Client: The target is the minor tail protein, with this sequence: MTEYAGLYTPVNFVDPPTPSGLPEDLTPVGYITHDERGFITGSMFCQPRCVESNAMGRLYLRHDNYSASKALWYVQGGALVARPMLPYTLRENVLVGVPQGATLRIEGVEYTADGTDIELSFSHSGTFIVEVDPFPYQAFEVEVEYEAPTQS

The starting minibinder is: QIKERSLFLIEKEGVNFNLIFLEDFELESVMFEPKDPKLIKTNEEIKKIIEELAKKMKEFLIKKEEEEQ

Predicted structure:
């Protein structure tokens, strides 16, 4: 099989500083990058001397489980913590248990939860997908079957 | 000091990888992110993929350098 290299690019980098008088440790180790909330933004396997330049201003955590899924994990207090499942309930068209600040996306439009029960209504009958991201809880989707009251 | 690197952007098994090689073709760093946030890969699976890609890209770099003499 021919080796694929269509996305190869030579680049020029400024070398990171090397500590004076010490052997350079060139063994790559794993890192997780994250934001101020602890949401995982990426994974790195790199030489320790390169972590600052590769993080590009992001926060990072050295961790043996550097491939941890951002869907299942987040960073809290310098540790990798499992994202819990949200104990929500869907009662017909009412979504219950969504915390304040959670993001909802419905038909491409984003909404922010205020912490109260969320009544979902639509201009027509159908099946609608509601995407919910209640960080640090795991993101989820619900299907809402809606019957519009004046639909003929 | 400015030094030339080799950057490879490769998708493998649903994961986007950015591999950076030093001038001597040793692997400097790998950044990676699953395309689908719901995709789960273990460290062992990721490390295995990285090792395979690094070997192939190093071979490509050596062959390319030999051809450019």
């Amino acid at each position: 099989m021919t080796e694929y290299a269509g996305l190869y690019t030579p680049v020029n980098f400024v070398d990171p500083p090397t500590p004076s008088g010490l052997p350079e440790d060139l063994t790559p180790v794993g890192y997780i990058t994250h934001d101020e909330r602890g949401f995982i933004t990426g994974s790195m396997f790199c030489q320790p001397r390169c972590v600052e330049s590769n993080a590009m201003g992001r926060l990072y955590l050295r961790h043996d489980n550097y491939s941890a899924s951002k869907a299942l994990w987040y960073v809290q207090g310098g540790a990798l913590v499992a994202r819990p499942m949200l104990p929500y309930t869907l009662r017909e068209n009412v979504l219950v248990g969504v915390p304040q600040g959670a993001t909802l996306r419905i038909e491409g439009v984003e909404y922010t939860a205020d912490g109260t029960d969320i009544e979902l209504s639509f201009s027509h009958s159908g099946t609608f997908i509601v995407e919910v991201d209640p960080f640090p809880y795991q993101a989820f989707e619900v299907e809402v079957e809606y019957e519009a009251p004046t639909q003929s | 000091q400015i030094k030339e690197r080799s950057l490879f952007l490769i998708e493998k098994e649903g994961v986007n990888f950015n591999l950076i090689f030093l001038e001597d073709f040793e692997l400097e760093s790998v950044m990676f992110e699953p395309k689908d946030p719901k995709l789960i890969k273990t460290n062992e699976e990721i490390k295995k993929i990285i090792e395979e890609l690094a070997k192939k890209m190093k071979e490509f770099l050596i062959k390319k350098e030999e051809e450019e003499q």

Consultant: All structures and outcomes discussed here are computed predictions, unverified by measurement.

Client: After P37Y, does the binder bind the target more or less avidly?

Consultant: Less avidly, the prediction suggests, so the start remains the running best. The binder's loop residue Pro37 rests against target Lys70, and its backbone hydrogen-bonds to target Ser69. With tyrosine, no reliable bound arrangement emerges. Proline's compact, rigid ring may shape the loop in a way a bulky aromatic cannot.

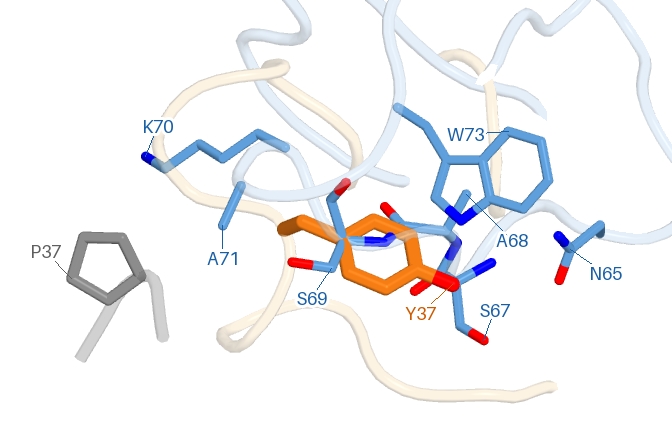
P37Y overlaid on the earlier pose near target Ser69 and Lys70, with the old side chain gray, the new one orange and target residues blue. Throughout, dashed lines are the polar contacts of just the one model drawn; the text goes by what most predictions agree on, which may be fewer bonds.

Client: What happens to binding when the binder carries I2L, R5K, F8Y and K38F?

Consultant: It probably stays level, and the set is not kept. In the binder's first strand, position 2 moves from target Asn12 to Val14 and Pro17, position 5 retains only its salt bridge to target Asp15, and position 8 leaves target Tyr8. Binder loop position 38 trades a salt bridge with target Glu141 for contact with Ala71. Some backbone hydrogen bonds also disappear, perhaps offset by the new packing.

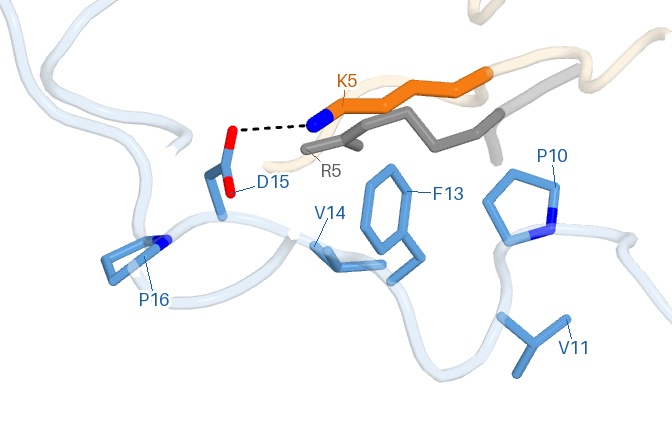
R5K beside target Val11, Phe13 and Asp15.

Client: Does the Q1R variant lose or gain affinity relative to the running best?

Consultant: Neither is predicted, so Gln1 stays. Either residue at this end of the binder forms a backbone hydrogen bond with target Asp15, which needs no particular side chain.

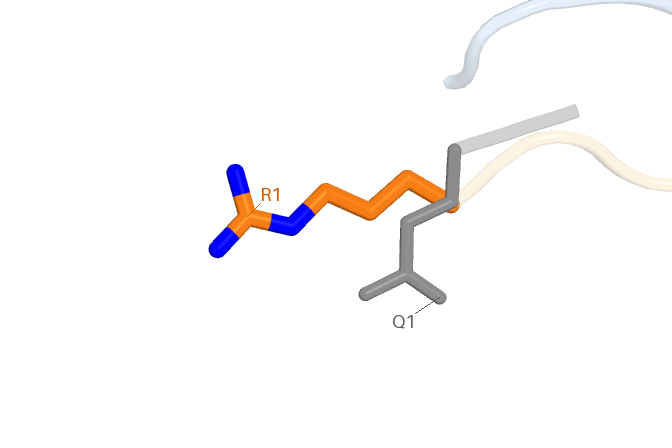
Q1R, with no target residue near enough to be drawn.

Client: Is the interaction likely to be reinforced by F32D?

Consultant: No, likely undermined, and the substitution is dropped. Phe32, in the binder's third strand, pairs its backbone with target Ser43 and nestles against Ser43, Tyr66 and Ser67. The aspartate variant cannot be placed with confidence, plausibly because a small, charged group that prefers water replaces a broad nonpolar ring.

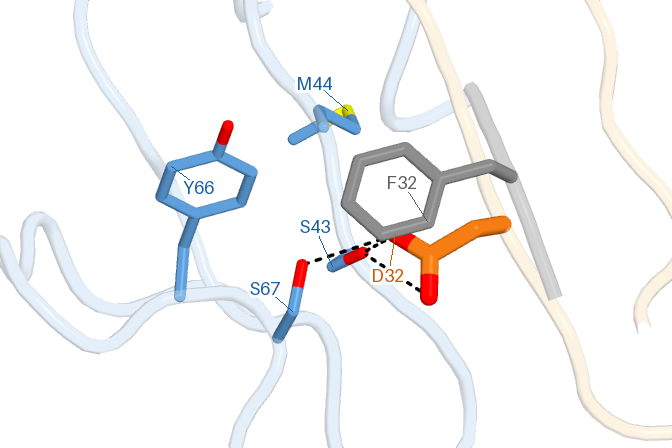
F32D among target Ser43, Met44, Tyr66 and Ser67.

Client: Does F60I make binding more or less avid?

Consultant: Apparently neither; predicted binding is unchanged, and Phe60 stays. This binder helix position switches from target Tyr8 to Tyr4, while binder Lys3 loses its salt bridge to target Asp15. One hydrophobic contact may be standing in for another.

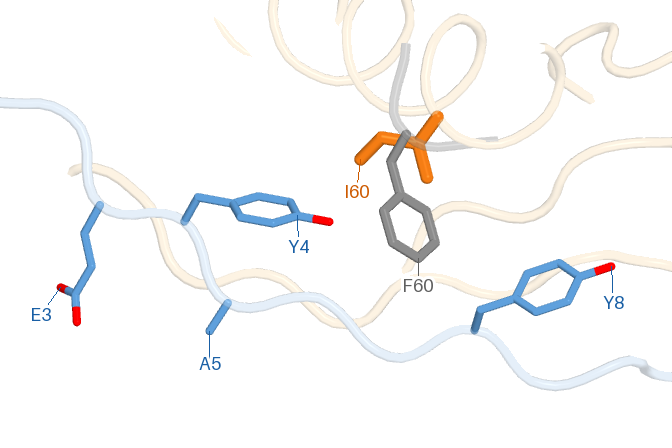
F60I near target Tyr4 and Tyr8.

Client: What does K3Y do to binding?

Consultant: It probably stays level, so Lys3 remains. This first-strand lysine forms a salt bridge with target Asp15 and a backbone bond with target Phe13. Tyrosine instead lies against target Pro16, and binder Gln1 and Arg5 also lose their links to Asp15. Aromatic rings often sit well against proline, which may compensate.

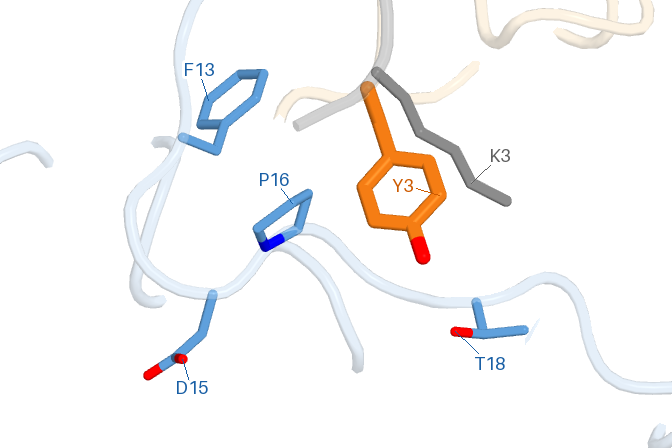
K3Y beside target Phe13, Asp15 and Pro16.

Client: Is affinity lost or gained with P37F?

Consultant: It is predicted to be lost, so Pro37 stays. The binder's loop contacts with target Ser69 and Lys70 give way to an uncertain placement. Phenylalanine fares like tyrosine, suggesting that the trouble is aromatic bulk or the missing proline, rather than tyrosine's hydroxyl.

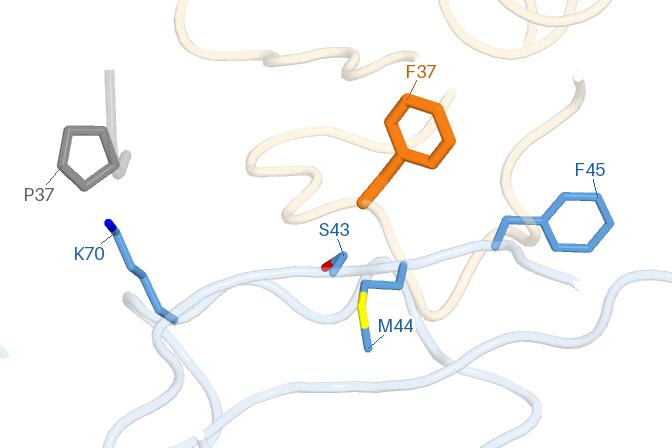
P37F overlaid on the earlier pose, near target Met44, Phe45 and Lys70.

Client: Are E4M, R5L, I20R and K47A together likely to reinforce the interaction?

Consultant: No, they likely undermine it, and none is kept. In the running best, binder Glu4 touches target Pro10, binder Arg5 lies along target Val11 and Phe13 while pairing with Asp15, and binder Ile20 meets that same Phe13. Binder Lys47, in the helix, only grazes target Tyr66. The variant has no dependable bound structure. Losing the salt bridge or putting charge at a hydrophobic contact could hurt, but this round cannot separate the causes.

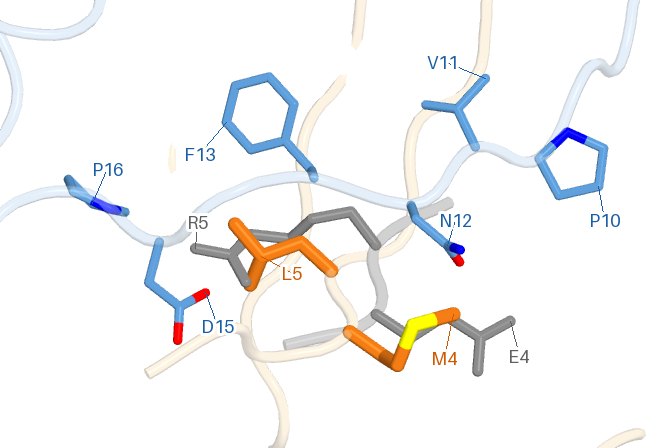
R5L and E4M near target Pro10, Val11, Phe13 and Asp15.

Client: After K3S, S6F, L22E and F32H, is binding more or less avid?

Consultant: Less avid, by prediction, so these are dropped too. Binder position 3 gives up the charge that paired with target Asp15, position 6 gains bulk beside target Tyr8, and loop position 22, which skimmed target Gln47 and Arg49, becomes acidic. Histidine gives binder position 32 a smaller, more polar ring. With the resulting complex uncertain, no single substitution can be blamed.

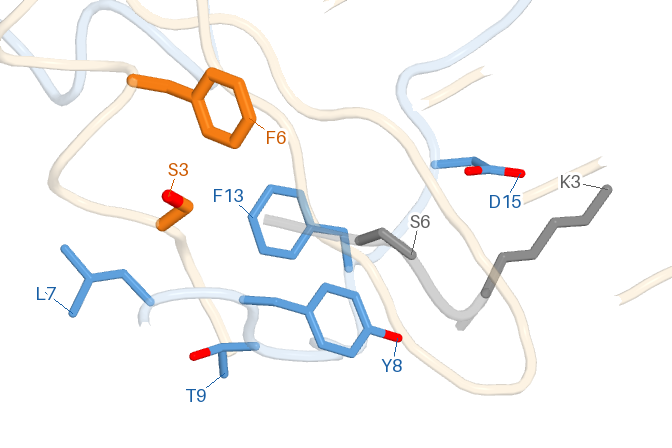
K3S and S6F overlaid on the earlier pose, near target Tyr8, Phe13 and Asp15.

Client: What happens to binding with L7Q?

Consultant: It probably improves, and this variant becomes the running best. Like leucine, the binder's first-strand Gln7 pairs its backbone with target Thr9 and touches target Val11. Nearby, binder Phe8 gains contact with target Tyr4 and Leu7, and binder Ile10 replaces Leu9 against that target leucine. Binder Glu28 loses its backbone bond to target Gln47. The benefit may come from the strand settling differently, since glutamine's own contacts do not explain it.

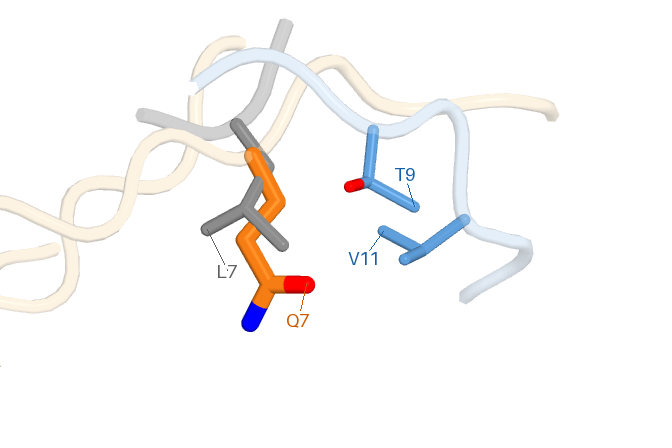
L7Q beside target Thr9 and Val11.

Client: Does F32V lose or gain affinity relative to this new running best?

Consultant: A large loss is predicted, and valine is rejected. The binder's phenylalanine spans target Ser43, Tyr66 and Ser67, whereas the valine variant finds no convincing fit. Valine is nonpolar and suits strands, so the position seems to need size and a broad face as well.

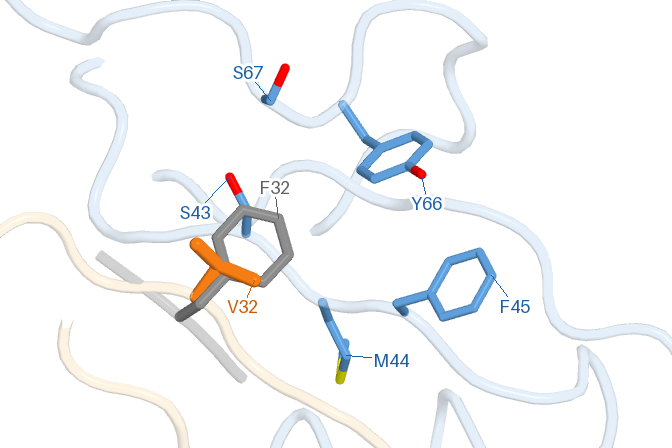
F32V overlaid on the earlier pose, among target Ser43, Tyr66 and Ser67.

Client: Is I40M likely to reinforce the interaction?

Consultant: No, it is likely left as is, and Ile40 stays. In this binder loop, isoleucine just brushes target Ser69 and Leu72. The longer methionine makes fuller contact with both, to no evident advantage.

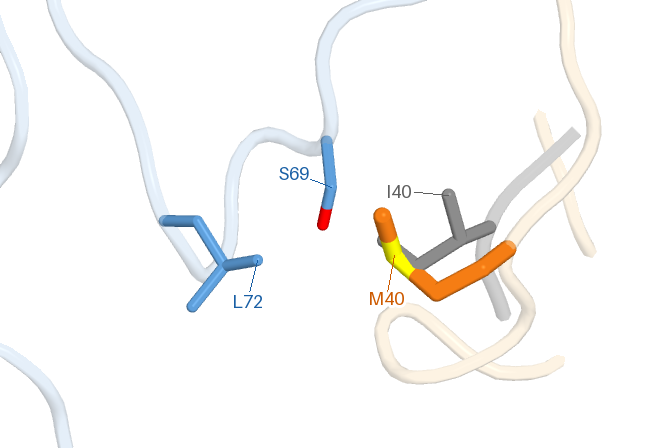
I40M beside target Ser69 and Leu72.

Client: With I20V, does the binder hold on more or less avidly?

Consultant: Neither, as modelled, so Ile20 remains. Both side chains reach target Phe13 from the binder's second strand, suggesting that isoleucine's extra carbon is dispensable.

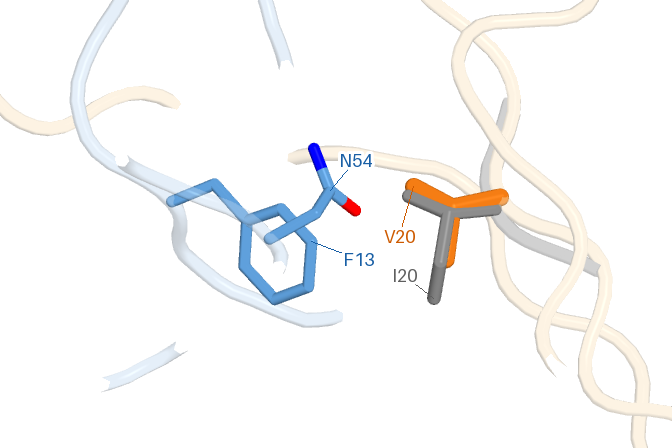
I20V near target Phe13 and Asn54.

Client: How does binding respond to E4K, L22D, F32W and M57E?

Consultant: It probably improves, and all four join Gln7 in the running best. Binder Trp32 keeps the backbone bond to target Ser43 and the packing against Ser43 and Tyr66, leaving Ser67 but reaching Met44 and Phe45. Binder position 4 leaves target Pro10, helix position 57 leaves target Tyr4, and position 22 has no lasting contact either way.

Elsewhere, binder Lys38 gains a salt bridge to target Glu141, while binder Phe8 and Ile10 release target Leu7 and binder Pro37 loses its bond to target Ser69. Tryptophan's broader ring is a plausible contributor, but no variant isolates it.

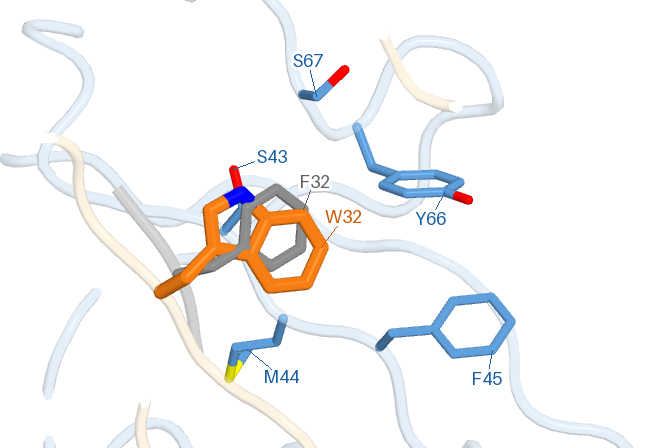
F32W among target Ser43, Met44, Phe45 and Tyr66.

Client: Does a variant with I2L, R5I, F8L and E28A lose or gain affinity?

Consultant: It is predicted to lose a great deal, and is discarded. Binder position 2 lets go of target Asn12, and position 8 shifts from target Tyr8 to Tyr4. Binder Ile5 still touches target Val11 but lacks arginine's backbone bond there, its Phe13 contact and its Asp15 salt bridge. Binder Lys3 and Gln7 lose backbone bonds too. The first strand appears to peel away, which a new backbone bond from binder Ala28 to target Gln47 does not offset.

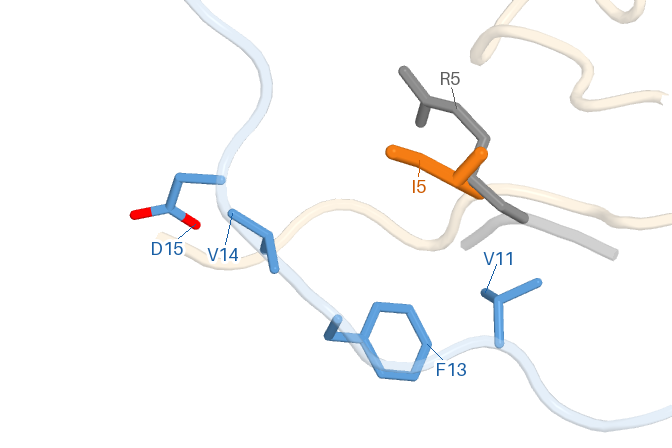
R5I beside target Val11, Phe13 and Asp15.

Client: Would N43Q be expected to reinforce the interaction?

Consultant: No, it likely undermines it severely, so Asn43 stays. From the binder's helix, asparagine hydrogen-bonds to the backbone of target Asp64 and Ser67, bonds further with Ser67 and leans on Tyr66. Glutamine yields no trustworthy complex. It carries the same amide, but an extra carbon may push that group past its partners.

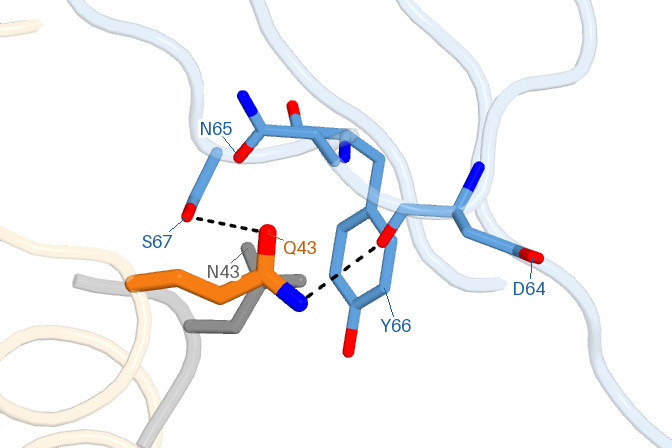
N43Q beside target Asp64, Asn65, Tyr66 and Ser67.

Client: Is binding more or less avid after I46L?

Consultant: Far less avid, the prediction indicates, and Ile46 is retained. This binder helix residue only grazes target Ser67, yet leucine leaves the binder's placement unresolved. So light a contact does not explain the loss; the different branching might disturb packing near binder Asn43.

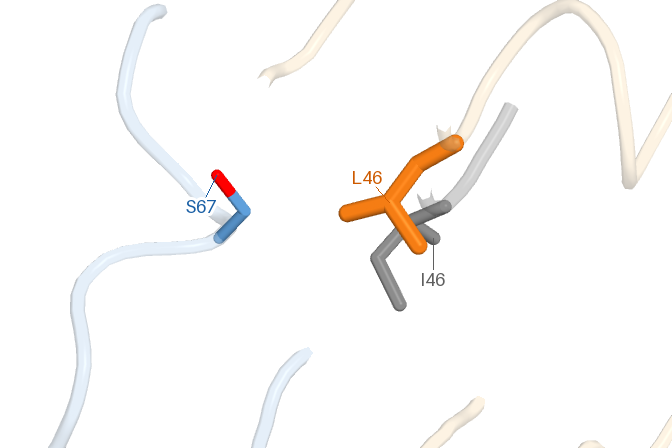
I46L near target Ser67.

Client: What happens to binding when the binder carries P34Y?

Consultant: It probably improves, and Tyr34 enters the running best. Proline, in the binder's third strand, scarcely reaches target Lys70. Tyrosine lies against target Ser67 and Ser69 and hydrogen-bonds to the Ser67 backbone, while its own backbone bonds to Lys70. Binder Leu39 gains a backbone bond to target Ser69, and binder Glu33 switches its salt bridge from target Lys70 to Arg58. These gains seem to outweigh binder Pro37 leaving target Lys70 and binder Leu9 losing a backbone bond to target Leu7.

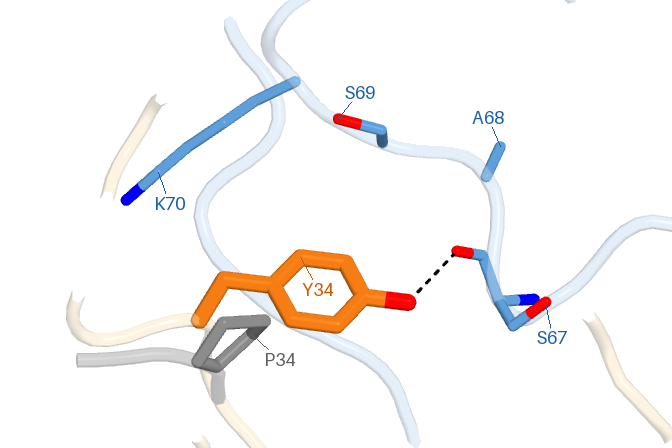
P34Y beside target Ser67, Ser69 and Lys70.

Client: Is the interaction likely to be reinforced by I2V, E28D, V30I and E33R?

Consultant: No, likely greatly undermined, and the running best stands. Beforehand, binder Ile2 touches target Asn12. In the binder's third strand, Glu28 meets target Cys50, Val30 pairs with and rests against target Phe45, and Glu33 attracts target Arg58. The variant has no clear binding arrangement. Reversing the charge opposite Arg58 could cause repulsion, though the subtler substitutions may also matter.

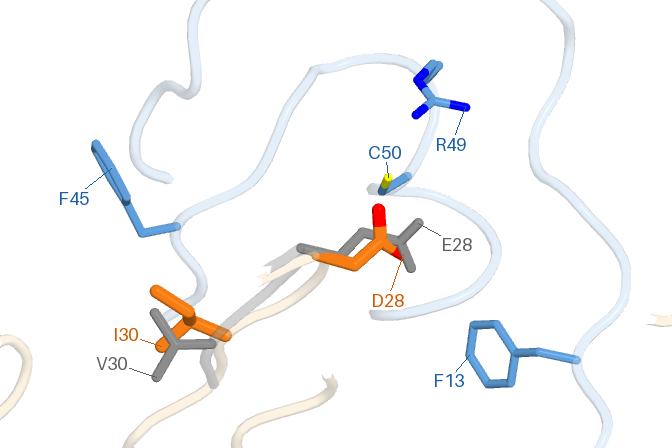
E28D and V30I overlaid on the earlier pose, near target Phe45, Arg49 and Cys50.

Client: Which design is best overall?

Consultant: The one carrying E4K, L7Q, L22D, F32W, P34Y and M57E, which is predicted to bind far better than the start, with a confidently modelled interface. Its sequence is: QIKKRSQFLIEKEGVNFNLIFDEDFELESVMWEYKDPKLIKTNEEIKKIIEELAKKEKEFLIKKEEEEQ

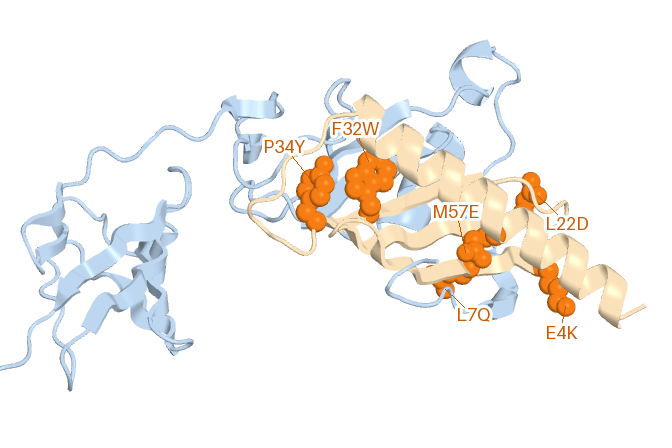
The whole final complex, with the target pale blue, the binder pale orange and side chains that differ from the start as orange spheres.

Client: What does this target want from a binder?

Consultant: The predictions favor binder strands that pair with the target's backbone around Phe13 and along Ser43 to Phe45. In the first strand, they favor glutamine at 7 and a long, positive side chain at 5 facing target Asp15, though position 5 was only changed alongside others. In the third, they favor a large hydrophobic aromatic at 32 and tyrosine at 34, offering both packing and hydrogen bonding to the target loop around Ser67. That loop also appears to need the short amide of binder Asn43. Binder Val30 and Glu33 are worth preserving, on less direct evidence.

The predictions disfavor small or charged residues at binder position 32, phenylalanine or tyrosine at 37, and even the conservative-looking N43Q and I46L. Binder positions 1, 3, 20, 40 and 60 tolerate the single substitutions tried, without a predicted gain.